Refining a nanobody against a Clostridium VRR-NUC domain protein

The target is a VRR-NUC domain-containing protein from Clostridium, possibly just one domain of it, with this sequence: MEKEKNFENRIRAFFRTLPNEWHLKHWGGGYAKAGIPDLIGCINGKFVAIEVKASDGKLSPLQIRTINKIDSAGGYAIVAYPEQFDELKKNLLSISKREI

The starting binder is a nanobody (VHH) of 120 residues: QVQLQESGGGLVQPGGSLRLSCAASGSFSVILIMGWYRQTPGNQRELVATIINELNKNYADSLKGRFTISRENAENTVYLQMNSLKPEDTAIYYCKYLVELRDGDFEDYWGQGTQVTVSS

Backbone model:
Amino acid sequence: MEKEKNFENRIRAFFRTLPNEWHLKHWGGGYAKAGIPDLIGCINGKFVAIEVKASDGKLSPLQIRTINKIDSAGGYAIVAYPEQFDELKKNLLSISKREI
Amino acid sequence: QVQLQESGGGLVQPGGSLRLSCAASGSFSVILIMGWYRQTPGNQRELVATIINELNKNYADSLKGRFTISRENAENTVYLQMNSLKPEDTAIYYCKYLVELRDGDFEDYWGQGTQVTVSS
């Protein structure tokens, strides 16, 4: 089973191959807002957020609420599992090609 | 409170298709995630599929791309399109919603189940 950190590194490596990308890793400390996705960034002007999970990882209700709010605001929030990495790559490529 | 009602189950031949529906009623702020589970006698309920939105769907590996989950937000309804049905898909299918209530609490709700039977 792939560790979440290793999977996150693979995601970040792929993210860097996308056109006009910028991203950061959100580090949640004791004072951080709950439910914030692990990776936050832009691809060709589109807001993208990625919640990175290990294969057995569960989403909290606050994480799910954040995903819904980002979607409603016109952003792209994606929950990523290692077994679905190919699907994640296809989704990010599709998002990079959408009109603003 | 929230109540969930499944529909669309029944008897179908191998290779056939069914479309399950589950609608929510009651008092809530927002439905966060919708899902389908199934259960055979003597076994625990197993995950079939979940959906947050079109970018965030999850399926049990054993389905081999035969099932598709979707949601209709205007009707608070989740669907499960089941194609290429096999006898091993015979089970009671339950929907499950995670809901944010008006007081801000999060709660899971289950439907009562709908029987799907695949036999020649």

Residues are numbered sequentially along each chain, rather than by an antibody scheme. The site on the target includes P61, L62, I64, R65, I67, N68, D71 and N91 in helices, Y76 through V79 in a strand, and L59 and Q84 in loops. All structures here are computed, and every effect on binding is a judgment drawn from a predicted interface, not a measurement.

The nanobody starts with all three binding loops engaged. In CDR1, L32 rests against target R65 and hydrogen-bonds through its backbone to target N68, while I33 meets target I64. In CDR2, I52 lies against target I64 and I67, and L55 against target Y76 and N91. Binder N56 hydrogen-bonds to the backbone of target A77 and V79 and touches I78 and V79. In CDR3, L98 meets target P61, E100 forms a salt bridge with target R65, and F106 covers target P61, L62 and R65. Each mutant is made from the best design so far, called the incumbent, and compared with it.

The first mutant carries L32F in CDR1, and the prediction is that binding deteriorates sharply. Leucine sits against target R65 with its backbone bonded to N68. With phenylalanine, the model cannot settle on a reliable binding arrangement, so there are no new contacts to interpret. The larger, rigid ring may fit poorly beside the helix, but that is only a guess. The starting design remains the incumbent.

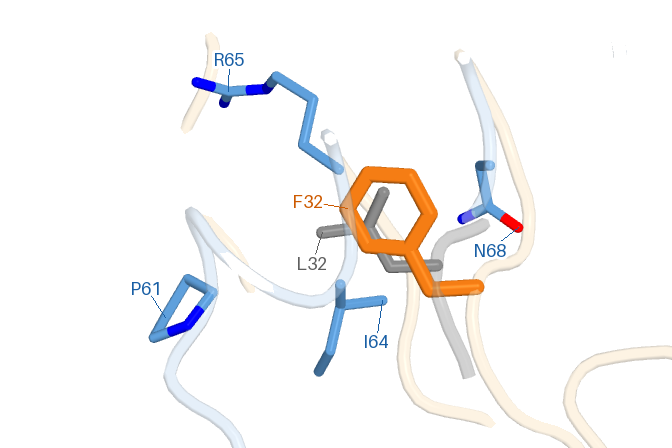
L32F near target P61, I64, R65 and N68, with the old side chain in gray, the new one in orange and target residues in blue. Here and below, any dashes link polar atoms that lie close in one sampled model; only those that persist from model to model count as bonds in the text.

V30A, also in CDR1, improves predicted affinity for the target. Neither valine nor alanine makes a lasting contact with the target here, although binder N53, over in CDR2, now leans on target D71. The contacts at position 30 do not explain the gain; the smaller side chain may let the loop settle more favorably. V30A is carried forward in the new incumbent.

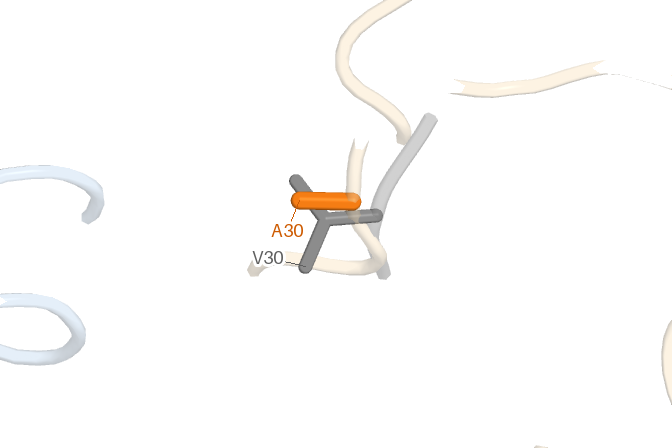
V30A, with no target residue near enough to be drawn.

N56W, in CDR2, gives what is predicted to be a much worse binder. Asparagine hydrogen-bonds to the backbone of target A77 and V79, whereas tryptophan makes only nonpolar contact, with target L59 and V79. Binder L32 gains contact with target I64, but binder N53 leaves D71 and L98 leaves P61. An asparagine amide can both donate and accept hydrogen bonds, which suits the exposed backbone of a strand, and a bulky ring probably cannot take its place. The edit is discarded.

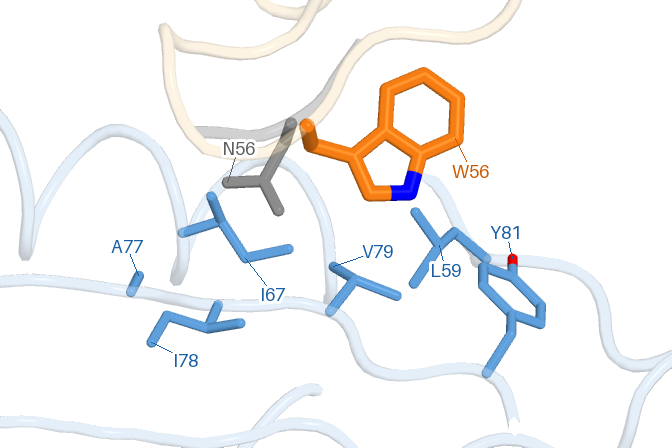
N56W among target L59, I67, A77, I78, V79 and Y81.

Relative to the incumbent, I33M in CDR1 makes the modelled interaction stronger. In the incumbent, isoleucine only grazes target I64, while methionine settles against it. A longer, unbranched and flexible side chain plausibly reaches this hydrophobic surface more easily. The gain comes even though binder N53 loses its hold on target D71 and binder N56 its nonpolar contact with V79. The incumbent now carries V30A and I33M.

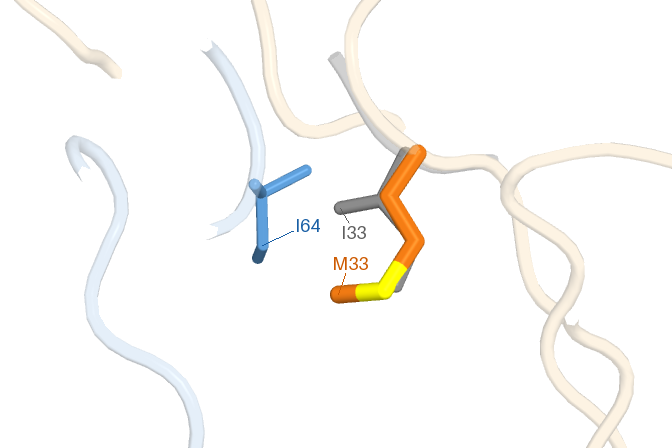
I33M beside target I64.

As a result of N53G in CDR2, computed affinity falls steeply. Asparagine merely brushes target I67 and D71, and glycine is just as marginal against N68 and D71. Elsewhere, binder N56 regains contact with target V79 and binder N58 hydrogen-bonds to Q84, but L55 parts from target N91. So large a loss is hard to explain from these contacts. Glycine frees the backbone, and it may loosen the loop that positions L55 and N56. The incumbent stays.

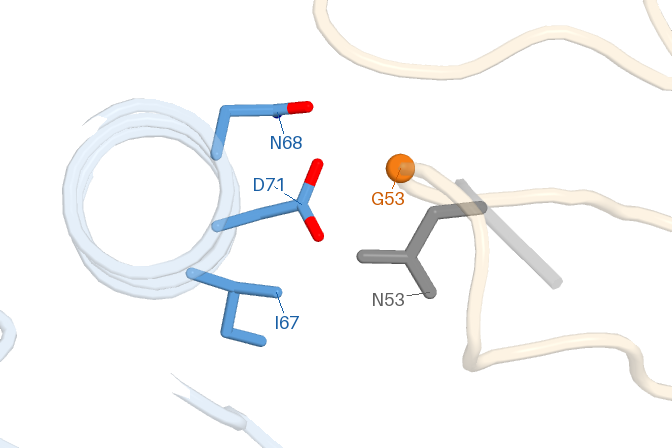
N53G near target I67, N68 and D71.

The F106D edit in CDR3 compromises predicted affinity. Phenylalanine spreads over target P61, L62 and R65, and aspartate trades that coverage for a salt bridge with R65. Binder L98 also reaches target I64, E100 presses against R65, and the backbone of binder G104 hydrogen-bonds to R65. These additions apparently do not repay the lost hydrophobic surface, perhaps because an exposed charge pair must compete with water and R65 already has a partner in E100. F106 is retained.

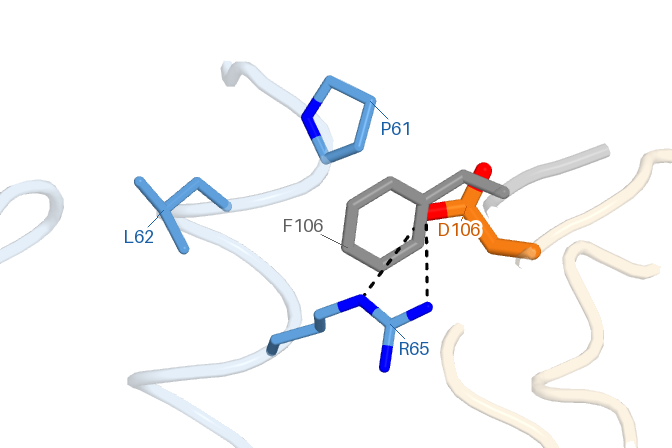
F106D against target P61, L62 and R65.

For I52L in CDR2, the computed result is that binding deteriorates. Leucine touches target I64 and I67, just as isoleucine does. Binder N58 gains a hydrogen bond to target Q84, while L55 loses contact with N91. The two side chains are the same size but branch at different points, so the likely cause is a change of shape that nudges the rest of the loop. The edit is dropped.

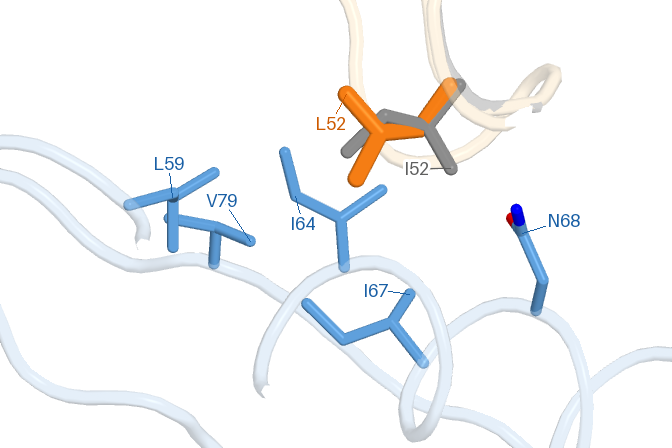
I52L among target L59, I64, I67, N68 and V79.

I52V, at the same position, weakens predicted affinity. Valine also touches target I64 and I67, and no other contact changes, so the contacts alone offer no explanation. Valine keeps the branching of isoleucine but is a carbon shorter. Taken with the leucine mutant, this suggests that the surface rewards both the length and the shape of isoleucine, which stays in the incumbent.

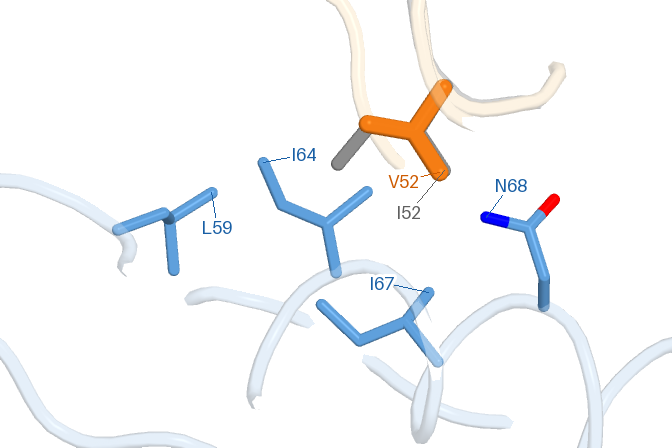
I52V among target L59, I64, I67 and N68.

F106M, in CDR3, brings essentially no change in predicted binding. Methionine covers target P61, L62 and R65 as phenylalanine does, while binder L32 adds contact with target N68 and L98 with I64. Set beside the aspartate mutant, this suggests that the patch needs a sizeable nonpolar side chain, though not necessarily an aromatic one. With no clear gain, the incumbent keeps F106.

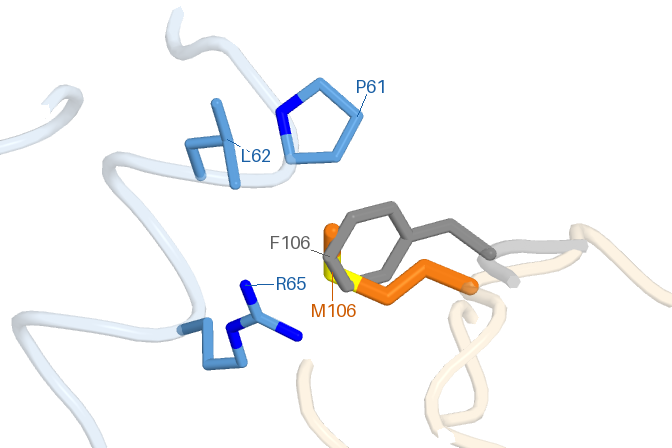
F106M against target P61, L62 and R65.

Compared with the incumbent, N56L in CDR2 makes the modelled interaction far weaker. Leucine touches target I67 and V79 but cannot form the hydrogen bonds that asparagine makes to the backbone of A77 and V79. Its neighbors suffer too: binder I52 loses target I67, and L55 loses Y76 and N91. Because leucine is close to asparagine in size, the result points to the amide as an anchor for the loop. N56 is kept.

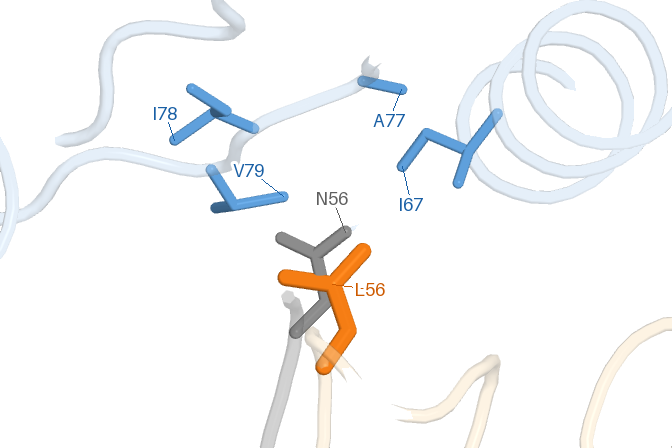
N56L beside target I67, A77, I78 and V79.

With N56A, computed affinity decreases, though less than with tryptophan or leucine. Alanine touches target V79 and again forfeits the amide's hydrogen bonds. This time the loop finds substitutes: binder N53 bonds to the backbone of target A77, and binder L55 contacts I78 and forms a backbone-to-backbone hydrogen bond with V79. A small side chain seems to leave room for a partial repair. The incumbent is unchanged.

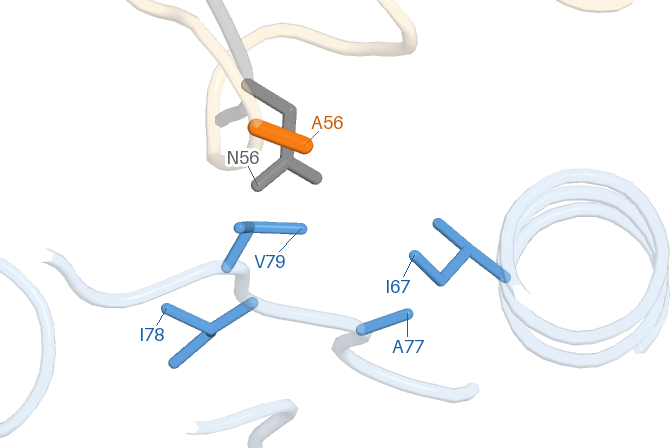
N56A beside target I67, A77, I78 and V79.

The L55Q edit in CDR2 severely compromises predicted affinity. Leucine lies against target Y76 and N91, whereas glutamine gives up that fit for a hydrogen bond to N91. The face of a tyrosine ring makes a good partner for a nonpolar side chain, and a surface hydrogen bond, which water could equally supply, is probably poor compensation. The edit is not carried forward.

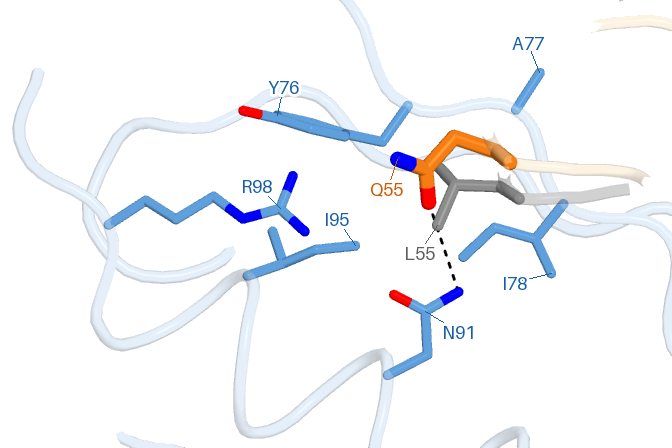
L55Q near target Y76, A77, I78, N91, I95 and R98.

For L32N in CDR1, the prediction is that binding deteriorates. Asparagine preserves the backbone hydrogen bond to target N68 and adds a side-chain bond to the same residue, but loses leucine's contact with R65. Although arginine is charged at its tip, its stem is a hydrocarbon chain, and covering that stem appears to be worth more than the added polar link. The incumbent keeps L32.

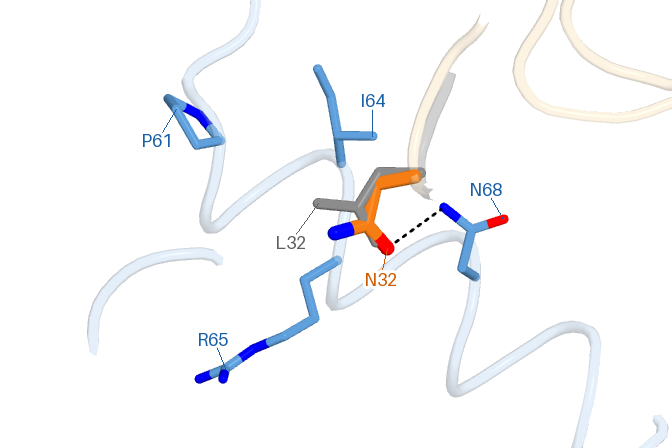
L32N near target P61, I64, R65 and N68.

I31L, next door in CDR1, leaves predicted affinity about where it is. Isoleucine and leucine both just skim target N68, and the only added contact is between binder L98 and target I64. The same swap is costly at position 52, so its harmlessness here probably reflects a place at the rim of the interface, where exact shape matters less. The edit is not adopted.

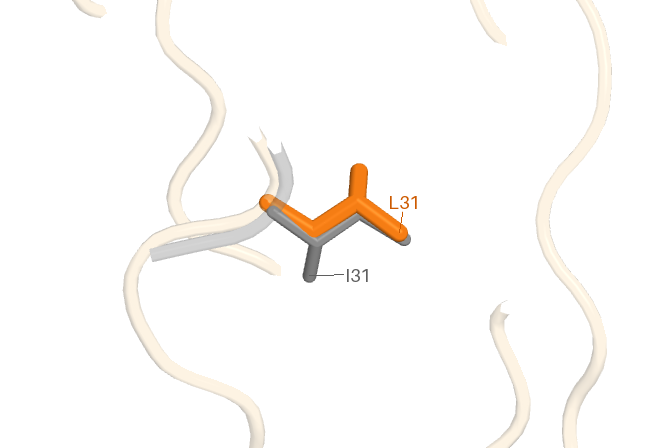
I31L, with no target residue close enough to be shown.

N56Y, in CDR2, yields a far worse binder by prediction. Like tryptophan, tyrosine lies against target L59 and V79 and loses the hydrogen bonds to the backbone of A77 and V79. Its hydroxyl can form hydrogen bonds, but presumably sits too far out on the ring to replace the short amide. No other contact changes, which strengthens the case that those bonds matter in themselves. The incumbent stands.

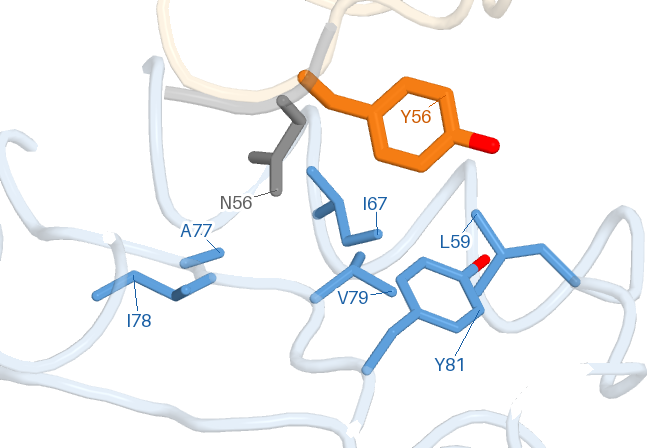
N56Y among target L59, I67, A77, I78, V79 and Y81.

L32F, now made in the incumbent carrying V30A and I33M, makes the modelled interaction far weaker. This time a binding arrangement is available to inspect. Phenylalanine keeps the backbone hydrogen bond to target N68 and touches I64, R65 and N68, whereas leucine's side chain rests only on R65. The wider contact does not account for the loss, but a poor result in both backgrounds suggests that the ring is too bulky or the wrong shape. The edit is discarded.

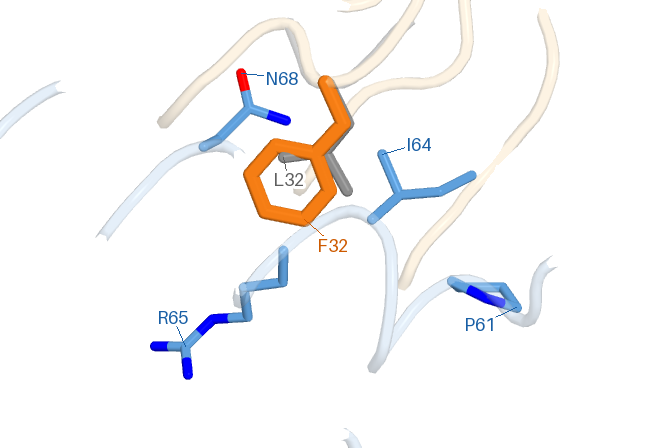
L32F in the V30A and I33M background, near target P61, I64, R65 and N68.

The best design overall therefore carries V30A and I33M. It is predicted to bind far better than the starting nanobody, and its interface is modelled with confidence. Its sequence is: QVQLQESGGGLVQPGGSLRLSCAASGSFSAILMMGWYRQTPGNQRELVATIINELNKNYADSLKGRFTISRENAENTVYLQMNSLKPEDTAIYYCKYLVELRDGDFEDYWGQGTQVTVSS

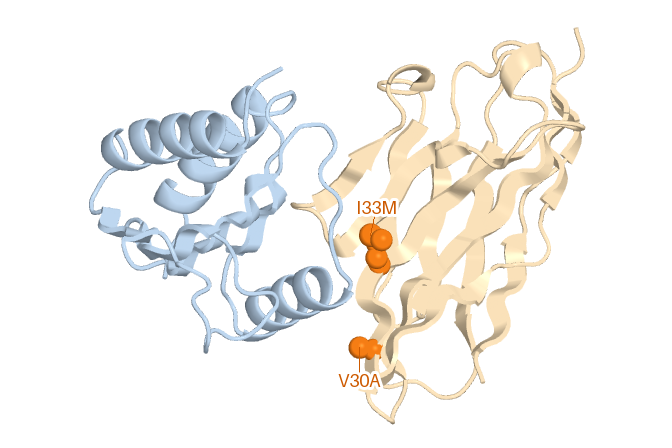
The final complex, with the target in pale blue, the binder in pale orange and the side chains that differ from the start as orange spheres.

For this target, the predictions favor well-fitted nonpolar side chains along the helical surface from P61 to N68. On the binder, that means leucine at 32 against target R65, methionine at 33 against I64, isoleucine at 52 against I64 and I67, and phenylalanine or methionine at 106 over P61, L62 and R65. Leucine is likewise favored at 55, against target Y76 and N91. The key polar requirement is asparagine at 56, bonded to the strand backbone at target A77 and V79. Binder L98 on target P61 and the salt bridge from E100 to R65 complete the interface, though neither position is tested by an edit.

At the margins, the predictions favor alanine over valine at binder position 30 and asparagine over glycine at 53, and accept either isoleucine or leucine at 31. They argue against trading nonpolar contact for a hydrogen bond or salt bridge at 32, 55 or 106, against phenylalanine at 32, and against even conservative changes at 52. Most consistently, they disfavor replacing N56, especially with a large hydrophobic or aromatic side chain.